# Nanobody mutations at a helical surface of a Nudix hydrolase domain

The binder, a nanobody, covers a largely helical surface near the C-terminus of a Nudix hydrolase domain-containing protein from the Patescibacteria group. Acidic and polar side chains surround exposed hydrophobic ones there. All structures and effects come from computational modelling of the interface, and none was measured.

Target: MEAKDKELHRIAATAIIYREDGKYLIAKRAPHKKVQPNKWGVPGGGLNTDDYTNEPVSTPISKQWYGSLERALRREIKEEVNLEVGKLEYLLDLTFIRPDGIPVLCLSYFAPYVSGEVELDGDATEFAWIDGNEVDKYDLIQGIEHEIQLVDEILEQRKNGS

Starting binder: EVQLVESGGGLVQPGGSLRLSCAASGFDILFYRMSWVRQAPGKGLEWVSYISLLVPITNYADSVKGRFTISRDNSKNTLYLQMNSLRAEDTASYYCARINHKDKGIDVWGQGTLVTVSS

Backbone model:
């Protein structure tokens, strides 16, 4: 029982959304959020069983759902900030222990902005499109500033053919 | 206090190998682009290699590609440059550098370590 309890994690996914002009979407978490209120972050949310059990299985015989995490993340983006994005690309993963003791595995993605006007859902109070050089001007959730900087490096490398 | 301290330089014959180390303190090396640059006697600075923050995406100058390997050990907060198949033109002082994200320039330098490739 104790070993299985150590295996239990909340699964979260986040998206760093970038525009052609090199800017990234950030949003200020509402004061009522339990974790990191009033800090700036990126769209995302936790995966729960409703994200896939309410959908048909991908494999009628083996009864599995493929692609559930990315579909859930795309839905979270639409709900939280009202945007359509292109291909979600995996960036990295990290783990941490919440202040209430709950372990989290967070999977970070990045994707190009495609369409939509930002419209916040009440879990955030403000948004901004920021240059990667502006990360130090915002009280960002620890690590998000570095993840944005990494996406900057990746996109710069793709432009230069390196 | 932010510091970079290089080590591992020395005299080596052509075709030999050396591994340079750069111990970082005062910051987490994982969160910065880190670079090796070198300065040959009487010449300007030449960029050698860099490694990205967070994930190990690497780049090399054409003059060292295939012979040099940049890497890091995050738990030791240390950057490395493995130099193989050394040539006389690799003779230089080698510097570890932390890259400032905002202006893309070097904001922290080490003191350098001398590599001499000579028969």
């Amino acid at each position: 029982m104790e070993a299985k309890d150590k295996e239990l994690h909340r699964i979260a996914a986040t998206a760093i959304i970038y525009r052609e002009d090199g800017k990234y979407l950030i949003a200020k978490r509402a004061p009522h959020k339990k974790v990191q209120p009033n800090k700036w972050g990126v769209p995302g949310g936790g995966l729960n069983t409703d994200d896939y059990t309410n959908e048909p299985v991908s494999t009628p015989i083996s009864k599995q759902w493929y692609g559930s995490l990315e579909r859930a993340l795309r839905r979270e983006i639409k709900e939280e900030v009202n945007l359509e994005v292109g291909k979600l690309e995996y960036l990295l993963d990290l783990t941490f222990i919440r202040p209430d003791g709950i372990p989290v595995l967070c999977l970070s993605y990045f994707a190009p902005y495609v369409s939509g006007e930002v419209e916040l859902d009440g879990d955030a109070t403000e948004f901004a499109w920021i240059d990667g050089n502006e990360v130090d001007k915002y009280d960002l959730i620890q690590g998000i500033e570095h993840e944005i900087q990494l996406v900057d490096e990746i996109l710069e490398q793709r432009k230069n053919g390196s | 206090e932010v510091q970079l301290v290089e080590s591992g330089g020395g005299l080596v014959q052509p075709g030999g190998s050396l591994r340079l180390s750069c111990a970082a303190s005062g910051f987490d090396i994982l969160f910065y682009r880190m670079s090796w640059v070198r300065q040959a006697p009487g010449k300007g600075l030449e960029w050698v290699s860099y490694i990205s923050l967070l994930v190990p995406i690497t780049n090399y100058a054409d003059s060292v590609k295939g012979r040099f390997t940049i890497s890091r050990d995050n738990s030791k907060n240390t950057l490395y440059l493995q130099m193989n198949s050394l040539r006389a033109e690799d003779t230089a002082s080698y510097y570890c550098a932390r890259i400032n994200h905002k202006d893309k320039g070097i904001d922290v330098w080490g003191q350098g370590t001398l590599v001499t490739v000579s028969s």

Numbering is sequential along each chain and follows no antibody scheme. Mutations are always in the binder, and each variant is built on and compared with the running best, initially the starting binder.

## L53F + N59W

In CDR2, L53 rests against target H146, Q149, L150 and E153, while N59 grazes target Q157 and S162. The pair is predicted to be harmful. No reliable binding arrangement emerges, perhaps because the aromatic rings are too bulky.

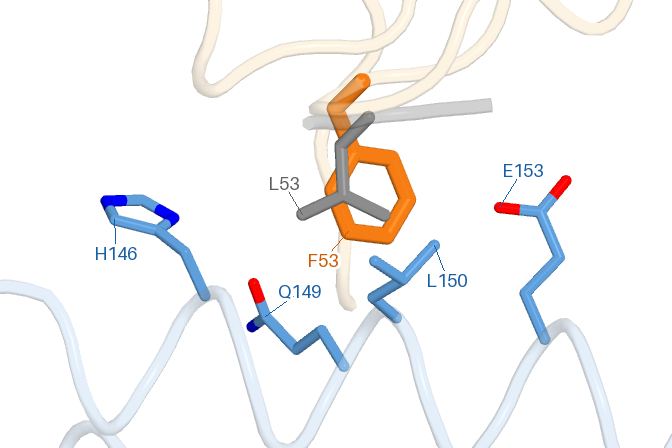
L53F beside target H146, Q149, L150 and E153, with the old side chain gray, the new one orange and target residues blue. The close-ups each come from a single predicted structure, whose polar contacts are dashed; a bond that most other predictions lack is treated as absent in the text.

## L53S + N59I

The same leucine becomes a small polar serine, and the peripheral N59 becomes isoleucine. This variant comes out behind in the prediction. Its placement is uncertain, and either mutation could be responsible.

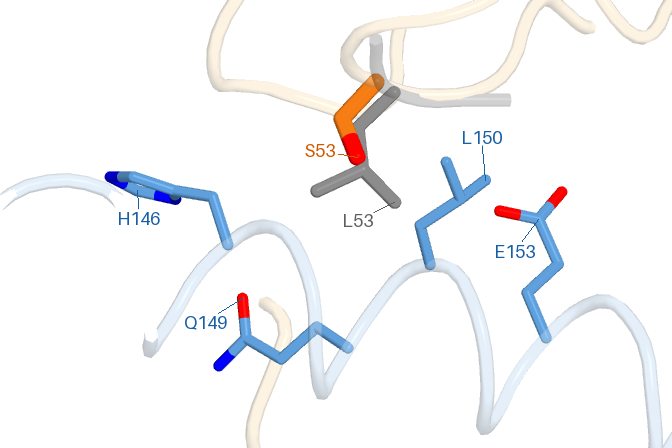
L53S with target H146, Q149, L150 and E153.

## L53S

Serine alone now replaces the leucine lying against target H146, Q149, L150 and E153. The modelled interaction gets weaker, with no dependable pose. L53S is thus damaging by itself, probably because serine cannot cover the helix as leucine does.

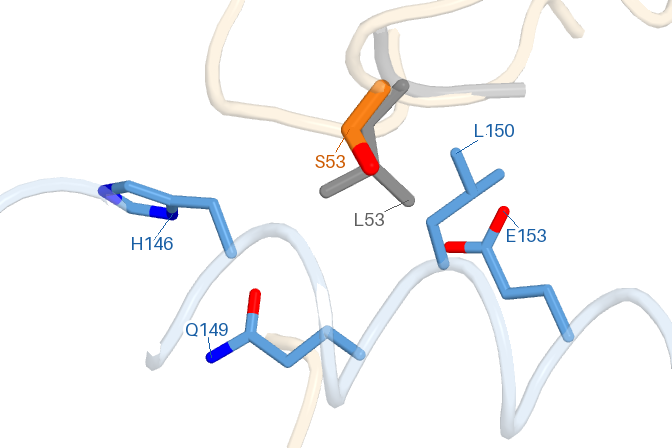
The single mutation L53S near target H146, Q149, L150 and E153.

## L54I

L54, also in CDR2, nestles among target L92, H146, E147 and L150. Its isomer is predicted to be harmful, and the binder cannot be placed with confidence. Isoleucine is similarly hydrophobic but branches nearer the backbone, suggesting that shape matters here.

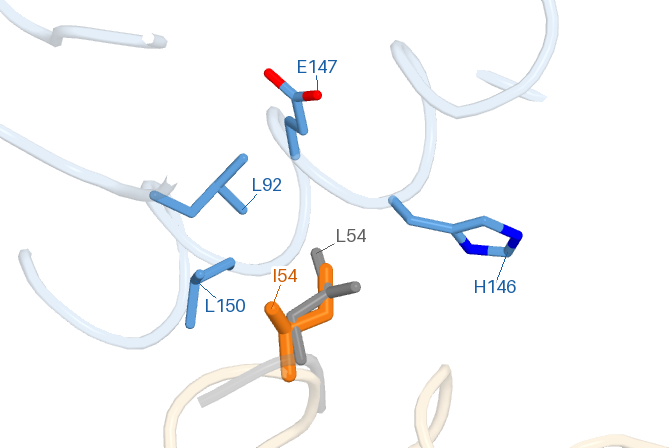
L54I among target L92, H146, E147 and L150.

## L54Y

Tyrosine replaces the leucine that spans target L92 and the helix around L150. The prediction puts this variant behind. No trustworthy pose results, and the large ring may not fit a space suited to leucine.

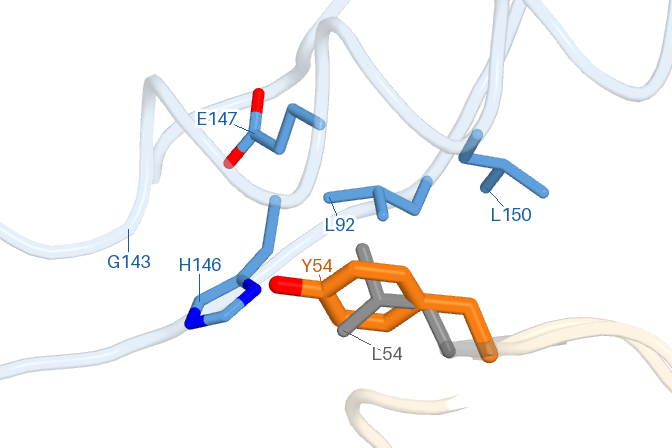
L54Y with target L92, G143, H146, E147 and L150.

## L54V + N59Q

Valine shortens L54, next to target L92 and L150, and glutamine lengthens N59, near target Q157. Together they weaken the modelled interaction and leave the docking unresolved. Valine's short reach is a plausible cause, though it is not tested alone.

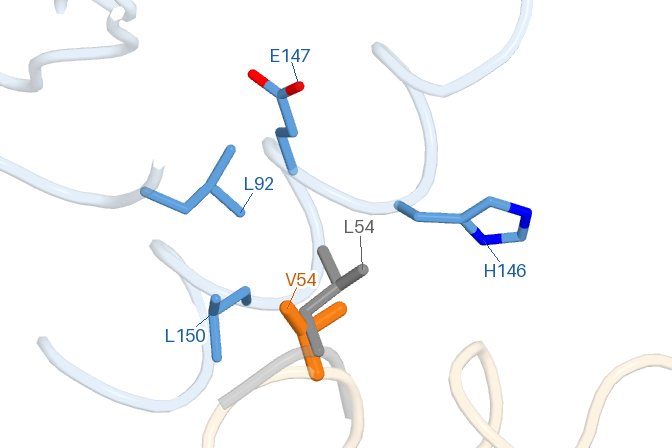
L54V beside target L92, H146, E147 and L150.

## Y50S + H101W

Y50 in CDR2 has no consistent target contact, whereas H101 in CDR3 lies against target Q149 and D152 and hydrogen-bonds to the latter. The pair is predicted to be helpful and becomes the running best.

W101 keeps those interactions and also reaches target G132, V135 and I148. Binder K102 gains a salt bridge to target D136, while S50 stays out of contact. The indole plausibly covers more hydrophobic surface while still donating a hydrogen bond, but a contribution from Y50S cannot be excluded.

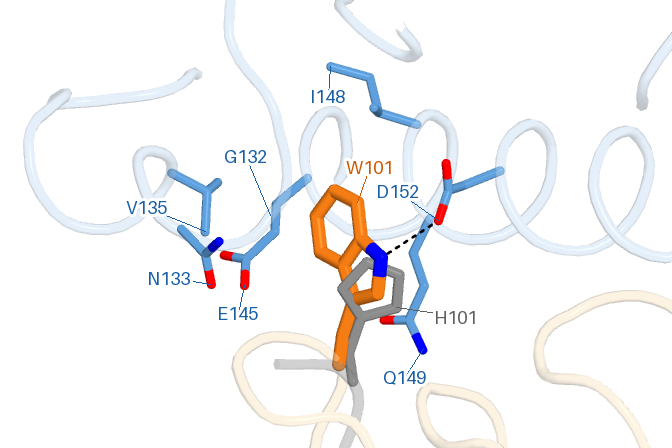
H101W amid target G132, N133, V135, E145, I148, Q149 and D152.

## D28P

D28 in CDR1 makes no lasting contact with the target. With proline, the modelled interaction gets much stronger, and the mutation is carried forward. P28 has no steady contact either, so contacts do not explain the gain. Proline may stiffen the loop, or losing a negative charge may suit this acidic surface.

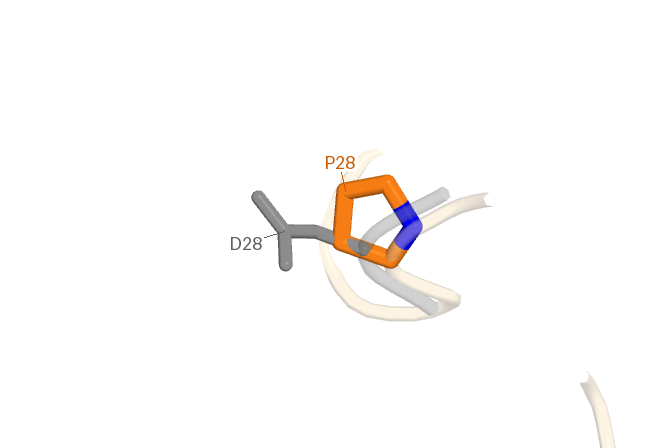
D28P, with no target residue close enough to be drawn.

## R33W + I57V

In the running best, R33 of CDR1 leans on target E153 and forms a salt bridge with E156, and I57 of CDR2 touches target I154. The variant falls far behind in the prediction. It has no reliable pose, possibly because it gives up both a complementary charge and some hydrophobic reach.

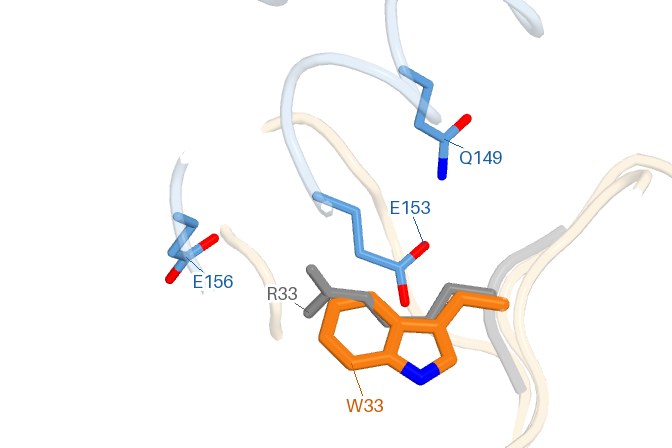
R33W near target Q149, E153 and E156.

## S52R + I57L

S52 in CDR2 only brushes target L150 and E153, and I57 meets target I154. These mutations are predicted to be very harmful.

R52 lies against target L150 and I154 and hydrogen-bonds to Q157, and binder F31 gains a backbone hydrogen bond to target H146. L57, however, loses its hold on I154. The added contacts evidently do not compensate, and arginine may crowd its neighbours in the loop.

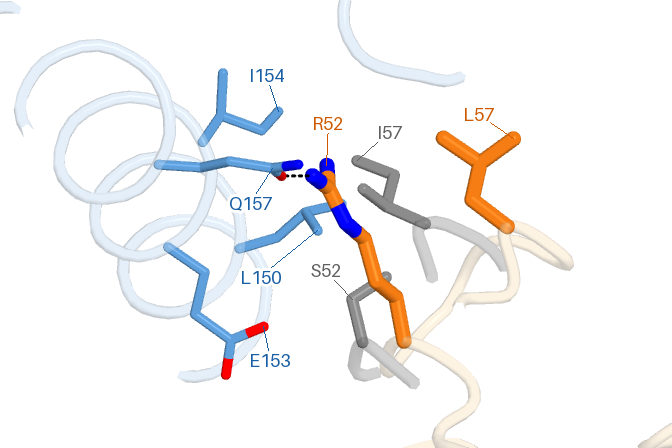
S52R + I57L with target L150, E153, I154 and Q157.

## S52Y + L53D

S52 skims target L150 and E153, while L53 now sits against target H146, Q149 and L150. The modelled interaction weakens.

Y52 reaches target L150 and I154, and F31 again gains the backbone hydrogen bond. D53 loses target H146 and brings its negative charge close to E153, while binder L54 and I57 lose target L150 and I154, respectively. Both charge repulsion and displacement by tyrosine may contribute.

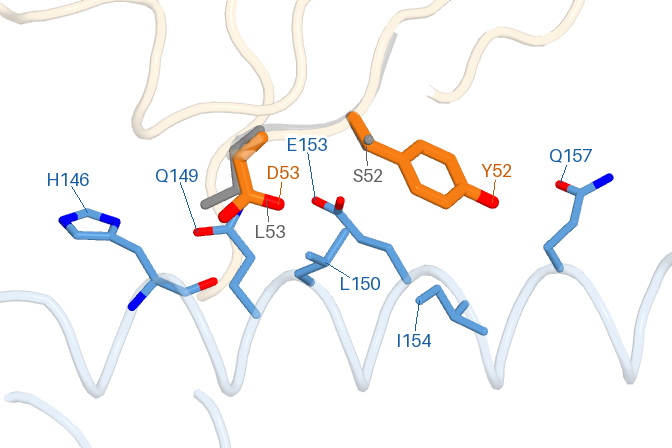
S52Y + L53D with target H146, Q149, L150, E153, I154 and Q157.

## R33M + I57V

Methionine replaces the arginine paired with target E156, and valine replaces the isoleucine touching target I154. This combination comes out far behind in the prediction. M33 still contacts target E153 but cannot form the salt bridge, and V57 has no steady partner. Because both position 33 variants include I57V, the cost of losing arginine alone is unknown.

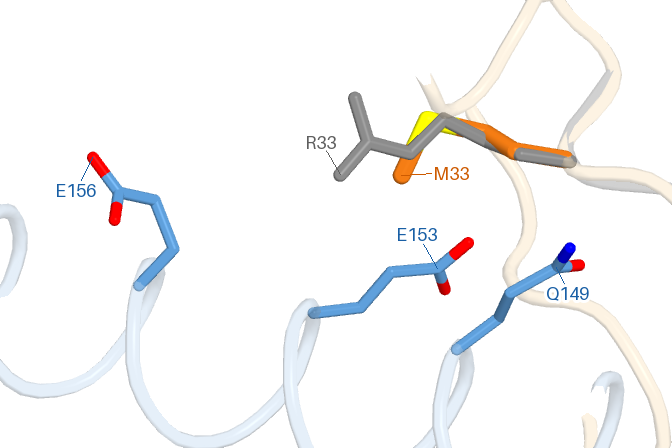
R33M beside target Q149, E153 and E156.

## L54V + K102G

L54 contacts target L92, H146, E147 and L150, and K102 in CDR3 pairs with target D136. Shortening both makes the modelled interaction much weaker. V54 only grazes target L92 and L150, and G102 trades the salt bridge for faint contact with target G132 and N133. The likely cost is lost side-chain contact in both loops.

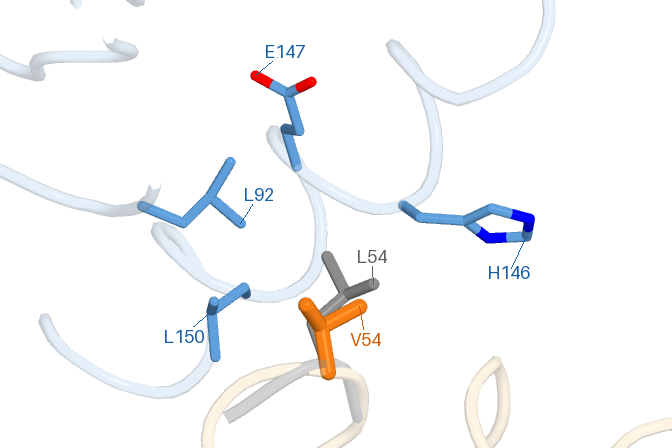
L54V near target L92, H146, E147 and L150.

## F31L + L54I

F31 in CDR1 rests on target H146, which L54 also touches along with L92, E147 and L150. The pair is predicted to be harmful. L31 keeps its contact and binder W101 gains target E145, but I54 retains only L92 and H146. This supports the inference that isoleucine fits the site less well than leucine.

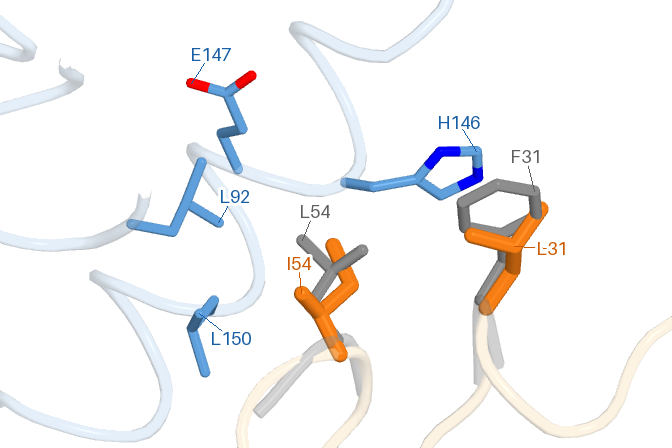
F31L + L54I with target L92, H146, E147 and L150.

## P56D + K102L

P56 in CDR2 has no stable target contact, and K102 forms the salt bridge to target D136. The variant comes out ahead in the prediction and becomes the running best.

L102 settles against target G132 and N133, binder K104 gains side-chain packing with target E156, and D56 remains out of contact. The D136 bridge therefore seems dispensable, perhaps offset by leucine's packing, although P56D could also help by altering its loop.

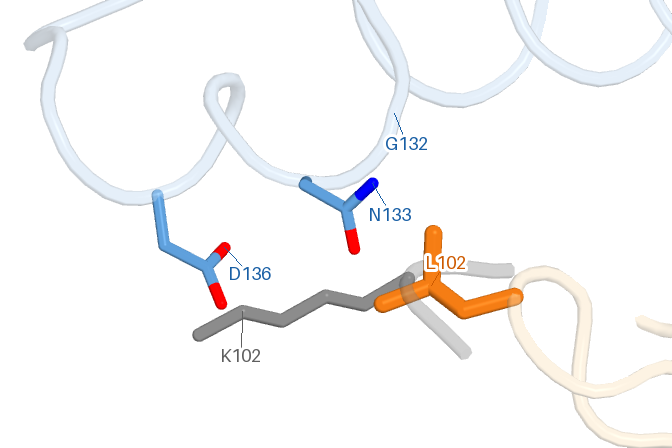
K102L beside target G132, N133 and D136.

## V55T + I57G

V55 in CDR2 lies against target L92 and L150, and I57 against target I154. The modelled interaction becomes much weaker. T55 keeps only a slight touch on L150, G57 has no steady contact, and binder N59 loses a hydrogen bond to target Q157. Adding a hydroxyl and removing a side chain probably leave this hydrophobic patch poorly covered.

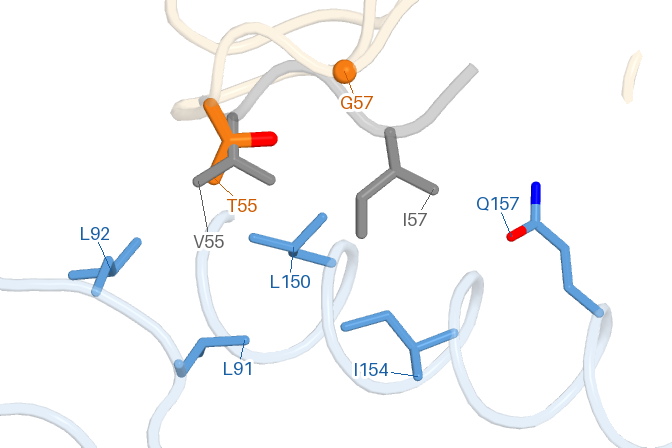
V55T + I57G with target L91, L92, L150, I154 and Q157.

## L53F + L102M

L53 contacts target H146, Q149 and L150, and L102 contacts target G132 and N133. Replacing both is predicted to be very harmful, and no credible pose is found. As in the earlier L53F variant, the ring may fit poorly, but the second mutation prevents a firm attribution.

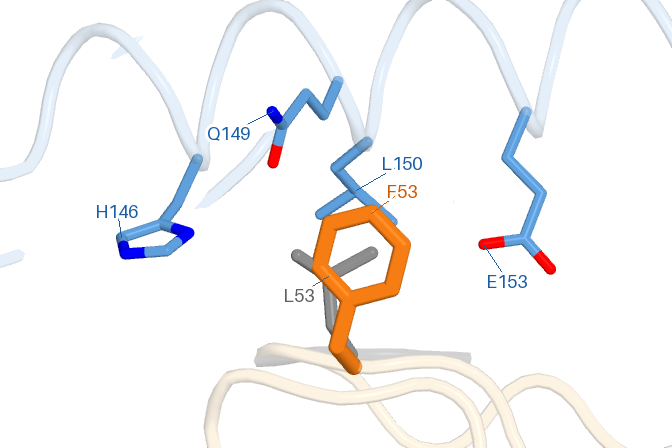
L53F against target H146, Q149, L150 and E153.

## Final design

The overall best carries D28P, Y50S, P56D, H101W and K102L. It comes out far ahead of the starting binder in the prediction, with moderate confidence in the modelled interface.

Final binder: EVQLVESGGGLVQPGGSLRLSCAASGFPILFYRMSWVRQAPGKGLEWVSSISLLVDITNYADSVKGRFTISRDNSKNTLYLQMNSLRAEDTASYYCARINWLDKGIDVWGQGTLVTVSS

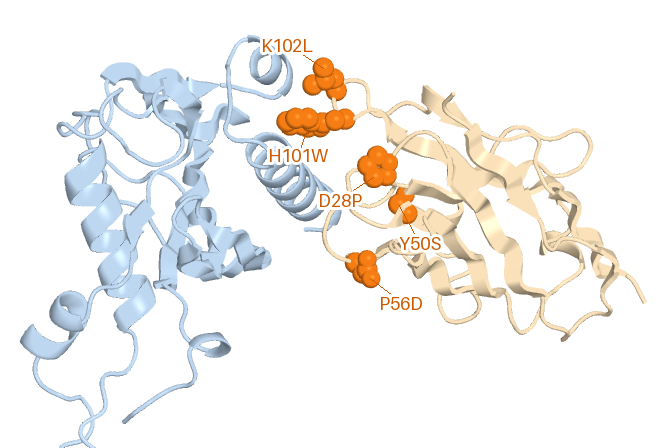
The final complex, with the target pale blue, the binder pale orange and side chains that differ from the start as orange spheres.

## What the target wants from a binder

The predictions favor aliphatic CDR2 side chains over target L92, H146, L150 and I154: leucine at 53 and 54, valine at 55 and isoleucine at 57. The evidence is clearest at 54, where even an isomer falls behind. Alongside them, binder F31 covers target H146 and N59 hydrogen-bonds to target Q157.

In CDR3, the favored design has tryptophan at 101, reaching target V135 and I148 while hydrogen-bonding to D152, and leucine at 102 against target G132 and N133. Basic R33 and K104 face the acidic E153 and E156 of the target. Outside the contact surface, proline at 28 brings a large predicted gain.

Judging mostly from paired mutations, the predictions argue against bulky residues at 52, aromatic, small polar or acidic residues at 53, a polar residue at 55, and shortening or reshaping I57.